User: How can a nanobody grip a site where greasy helical side chains lie among charged residues? The target is a STAS/SEC14 domain-containing protein from Carboxylicivirga.

Target sequence: MDKSTISNTKKQHMTSYAFINNILHVSIEGAATIYDLYDFLDEIGSLDTLPEELKVFYDLRNAQLDLRLDEINVLSKKAEEKTLQCKSVKTAFCVVDPKITAYTMLFSWLPENSKIKREQFSTKEAAIKWLNAD

Starting nanobody: EVQLVESGGGLVQAGGSLRLSCVASGISSDDLDSAWYRQPPGNERDWVATILGGFISYADSVKGRFTVSRDNAKNTLYLQMNSLEPEDTATYYCWDLDGSIWGQGTLVTVSS

Model: It has to cover nonpolar surface without stranding charges away from water. The structures and binding changes here are computational predictions, not observations. Numbering runs sequentially along each chain, with no antibody scheme. Each trial mutates the incumbent, the best binder so far.

User: Binder L52, in CDR2, rests against target A102. Characterise the predicted effect of L52H.

Model: Very unfavourable: binding suffers badly, and no reliable pose emerges. A polar imidazole probably suits this nonpolar helix face poorly.

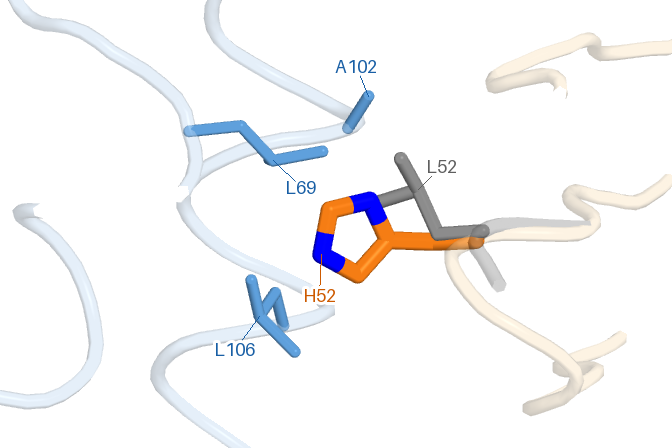
L52H overlaid on the earlier pose near target L69, A102 and L106, with the old side chain gray, the new orange and target residues blue. These views use one predicted model apiece and draw its polar contacts as dashes; some don't hold up in repeat predictions, and the text doesn't count them.

User: Binder F55, also in CDR2, lies against target L106 and W109. How does F55V affect the computed favourability of binding?

Model: It goes down. Valine touches target M105 and W109 but misses L106. Contacts rearrange elsewhere, including a new salt bridge from binder K63 to target E119, but apparently cannot make up for the ring.

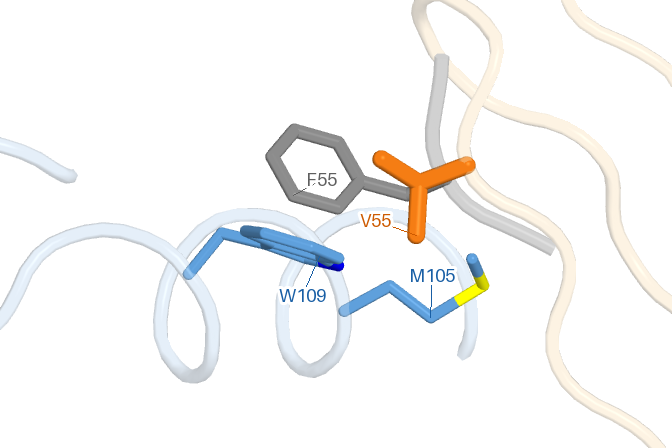
F55V beside target M105 and W109, with the old binder overlaid on the new pose.

User: Binder S57, in CDR2, only grazes target M105. Does S57K weaken or strengthen predicted binding?

Model: It strengthens it greatly, and this variant becomes the incumbent. Lysine lies along M105, forms a salt bridge with target E119 and hydrogen-bonds to target Q120. The gain probably comes from a hydrocarbon stem that covers the methionine while delivering a charge to polar partners beyond.

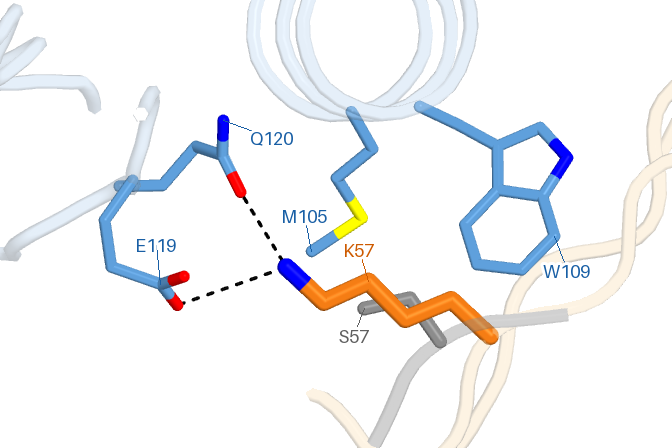
S57K with target M105, W109, E119 and Q120.

User: Binder F55 now touches target M105, L106 and W109, while binder S100, in CDR3, brushes target K99. What is the modelled effect of F55Y with S100E?

Model: Neutral: binding is essentially unaltered, so the incumbent stays. Glutamate pairs with K99, while tyrosine retains only W109. A gain and a loss may cancel, though this pair cannot show that.

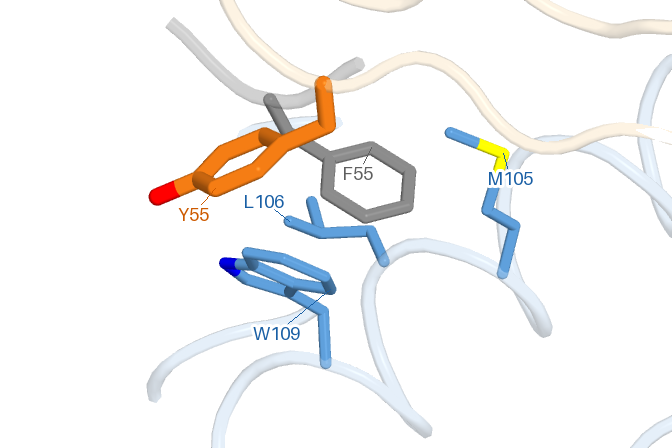
F55Y with target M105, L106 and W109.

User: Binder L52 contacts target A102 and L106, and binder L97, in CDR3, contacts target L69, K99 and Y103. How does computed favourability respond to L52E with L97G?

Model: It falls steeply, leaving no dependable pose. One mutation puts a charge against nonpolar surface and the other removes a packing side chain; either could be responsible.

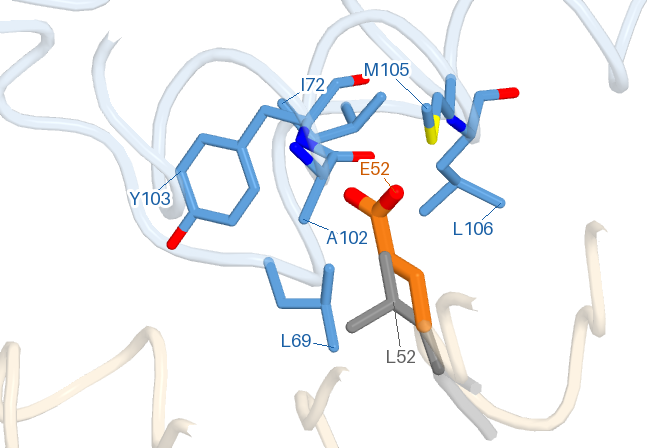
L52E overlaid on the earlier pose near target L69, A102, Y103 and L106.

User: Does L97K alone, replacing that leucine against target L69, K99 and Y103, weaken or strengthen predicted binding?

Model: It weakens it severely, and the pose becomes uncertain. Lysine probably fits the leucine's space badly and brings positive charge close to target K99.

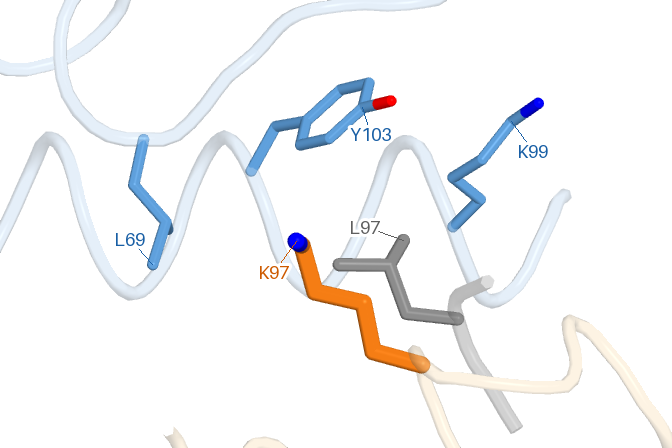
L97K with target L69, K99 and Y103.

User: Characterise the expected effect of L52R, at the binder's contact with target A102 and L106.

Model: Strongly unfavourable, with no credible pose. Arginine is long and charged, and these nonpolar neighbours offer nothing to replace the water it would likely shed.

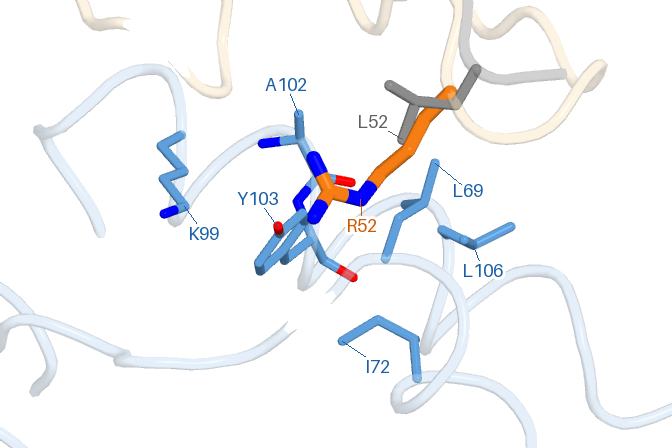
L52R overlaid on the earlier pose near target L69, A102, Y103 and L106.

User: Binder W95, in CDR3, packs against target P98 and K99. What does W95L do to computed favourability?

Model: It drops sharply. Leucine keeps P98 but loses K99, and binder K57 loses its bonds to target E119 and Q120. The broad indole may seat the nanobody so that distant contacts line up.

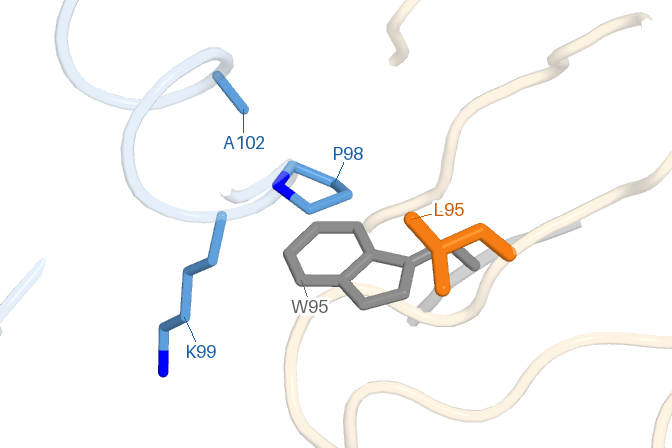
W95L with target P98, K99 and A102.

User: Binder D33, in CDR1, skims target L69, and binder F55 covers target M105, L106 and W109. Do D33N and F55Y together weaken or strengthen predicted binding?

Model: Neither; it holds roughly steady, and neither is kept. Asparagine remains marginal, while tyrosine touches M105 and W109. Preserving an aromatic ring may be enough here.

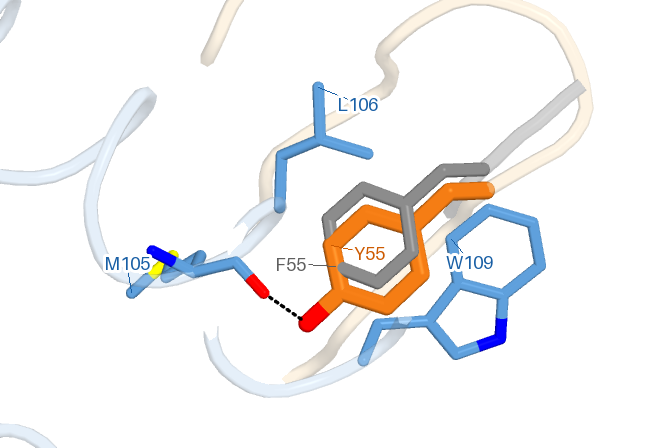
F55Y beside target M105, L106 and W109.

User: What is the modelled effect of L52R with L97D, replacing the leucines against target A102 and L106, and L69, K99 and Y103, respectively?

Model: Binding suffers heavily, with no trustworthy pose. Both put charges into nonpolar contacts, but L52R is already damaging alone, so aspartate's share is unknown.

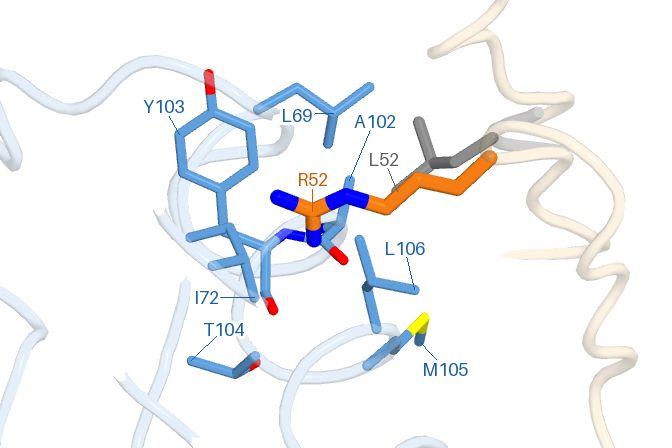
L52R overlaid on the earlier pose near target A102, Y103, M105 and L106.

User: Binder S100 has just a glancing contact with target K99. How does S100T affect computed favourability?

Model: It goes far down. Threonine makes no lasting contact, the pose moves, and binder F55 leaves target M105 and L106. The added branch might disturb CDR3, but the contacts do not explain so large a loss.

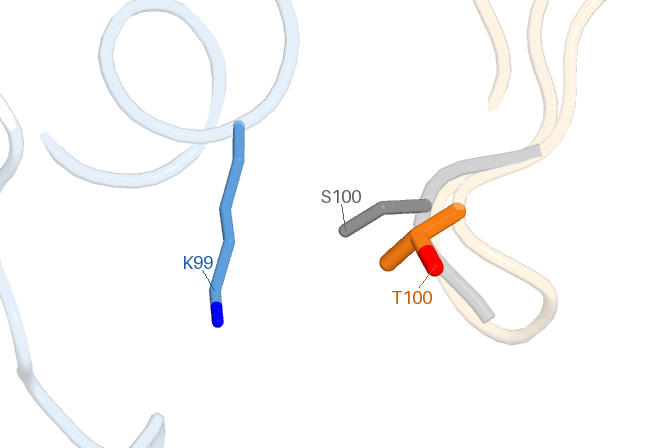
S100T with target K99.

User: With K57 present, binder F55 touches target M105, L106 and W109. Does F55V now weaken or strengthen predicted binding?

Model: It weakens it. Valine reaches only W109, the pose shifts, and binder K57 loses its hydrogen bond to target Q120. In both backgrounds, valine seems too small to replace the ring.

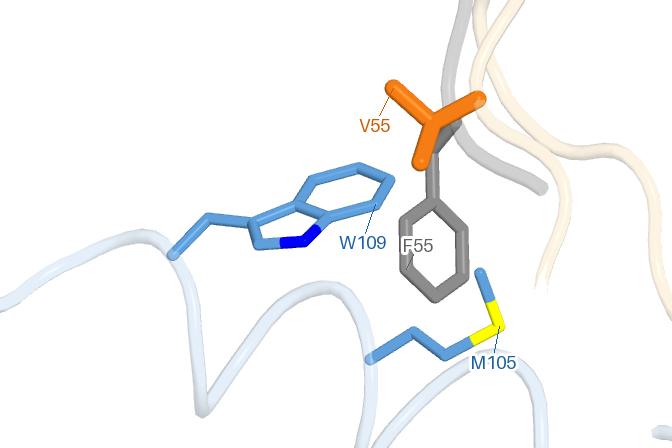
F55V near target M105 and W109, with the old binder overlaid on the new pose.

User: Binder D33 is barely in reach of target L69, and binder L97 meets target L69, K99 and Y103. Characterise the predicted effect of D33N with L97F.

Model: Highly unfavourable. Asparagine still only skims L69. Phenylalanine trades K99 for target A102, and binder F55 and K57 both leave target M105. Since D33N appears in a neutral pair earlier, the bulkier ring is the likelier cause, though it is not isolated.

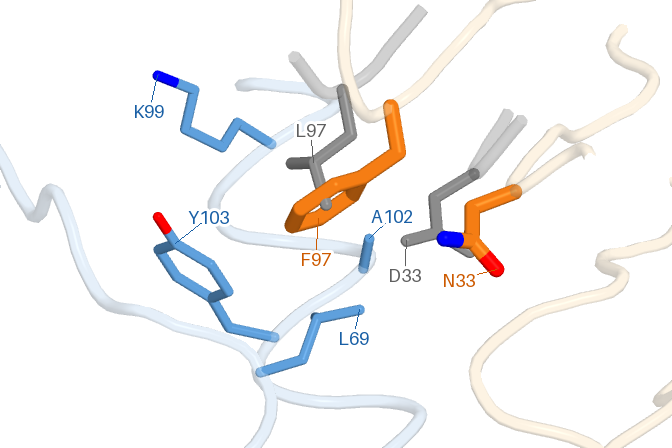
L97F and D33N with target L69, K99, A102 and Y103.

User: In the binder's CDR3, G99 makes no stable contact and S100 brushes target K99. How do G99S and S100E together affect computed favourability?

Model: It goes up, and both join K57 in the new incumbent. Glutamate forms a salt bridge with target K99, while serine makes no persistent contact. The charge pair plausibly helps, but serine could also steady the loop, so neither gets sole credit.

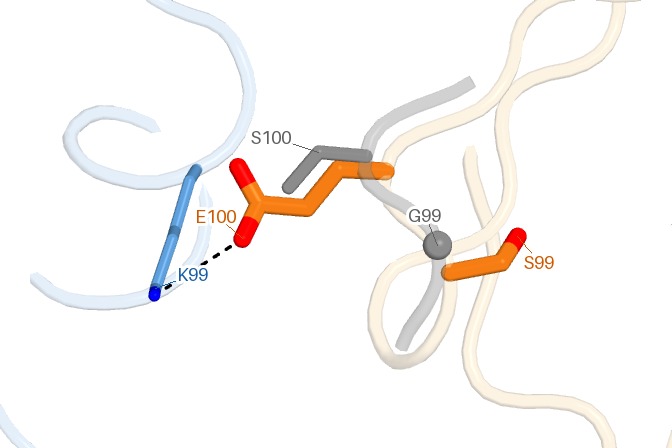
S100E and G99S with target K99.

User: Binder F55 now contacts target M105 and W109, while binder K57 engages target M105, E119 and Q120. Do F55M and K57H weaken or strengthen predicted binding?

Model: They weaken it greatly. Both new residues touch only W109. Histidine is shorter and mostly uncharged, which probably explains the missing salt bridge and hydrogen bond, though losing the phenyl ring may also matter.

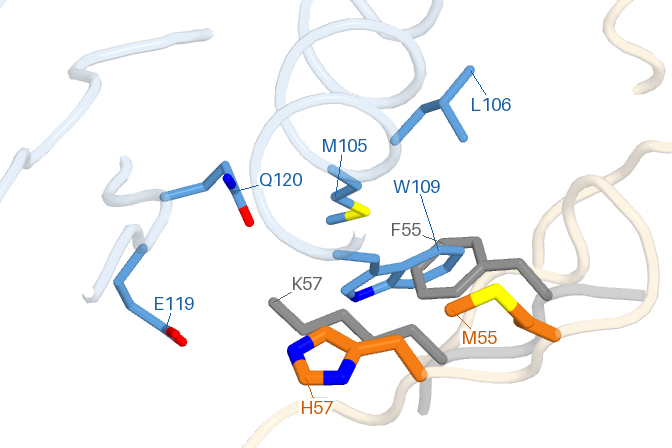
K57H and F55M with target M105, W109, E119 and Q120.

User: Binder G54, in CDR2, has no regular partner on the target. What is the expected effect of G54Q?

Model: Neutral: binding barely changes, and the mutation is dropped. Glutamine finds no partner either, presumably facing solvent.

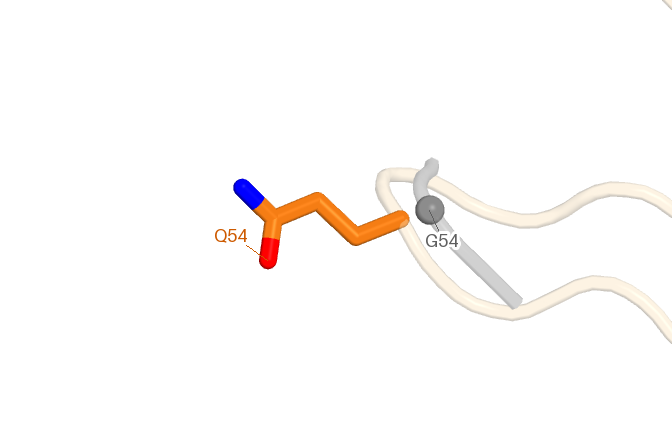
G54Q, with no target residue close enough to draw.

User: Binder S28, in CDR1, makes no sustained target contact. How does S28D affect computed favourability?

Model: It is about the same, so the incumbent stands. Aspartate also stays clear of the target, probably too distant for its charge to count.

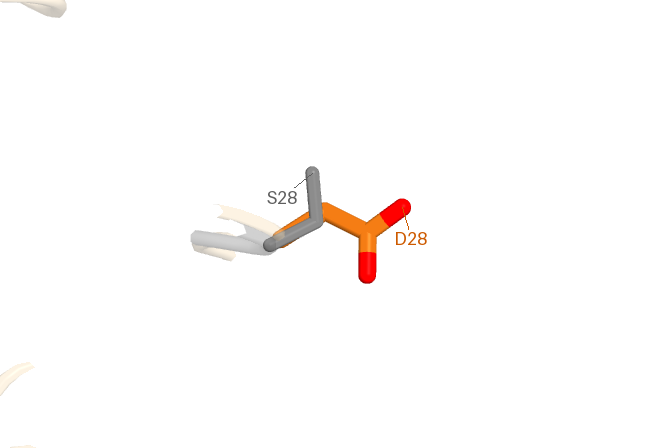
S28D, with no target residue near enough to show.

User: Binder L52 still sits against target A102 and L106. Does L52D weaken or strengthen predicted binding?

Model: It weakens it drastically, leaving no convincing pose. A short carboxylate is costly to bury. Polar replacements of either charge fare badly here, suggesting a need for nonpolar packing.

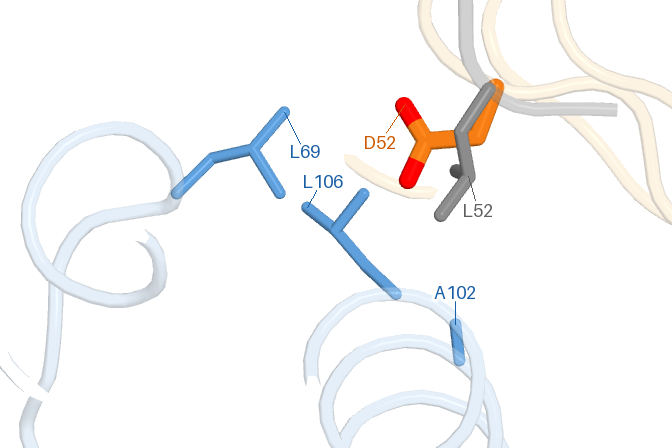
L52D overlaid on the earlier pose near target L69, A102 and L106.

User: Which design comes out best overall?

Model: The one carrying S57K, G99S and S100E. It is predicted to bind far better than the start, with a confidently modelled interface.

Final sequence: EVQLVESGGGLVQAGGSLRLSCVASGISSDDLDSAWYRQPPGNERDWVATILGGFIKYADSVKGRFTVSRDNAKNTLYLQMNSLEPEDTATYYCWDLDSEIWGQGTLVTVSS

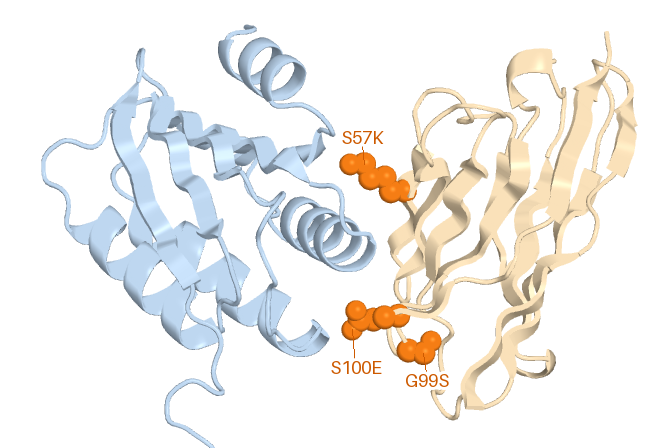
The final complex, with the target pale blue, the binder pale orange and side chains that differ from the start as orange spheres.

User: What does this target want from a binder?

Model: The predictions favour a closely fitted nonpolar centre with complementary charges at its edges. In the centre, binder L52 covers target A102 and L106, binder L97 meets target L69, K99 and Y103, and binder W95 spans target P98 and K99. Binder position 55 prefers an aromatic ring against target M105 and W109. Framework Y37 and W102 on target P98, and W47 on target M105, add packing, though none is mutated here.

At the edges, the predictions favour binder K57, reaching over target M105 to E119 and Q120, and binder E100, accompanied by S99, pairing with target K99. They argue against polar or charged residues at binder 52, lysine and probably extra bulk at 97, shrinking 55 or 95, and threonine at 100.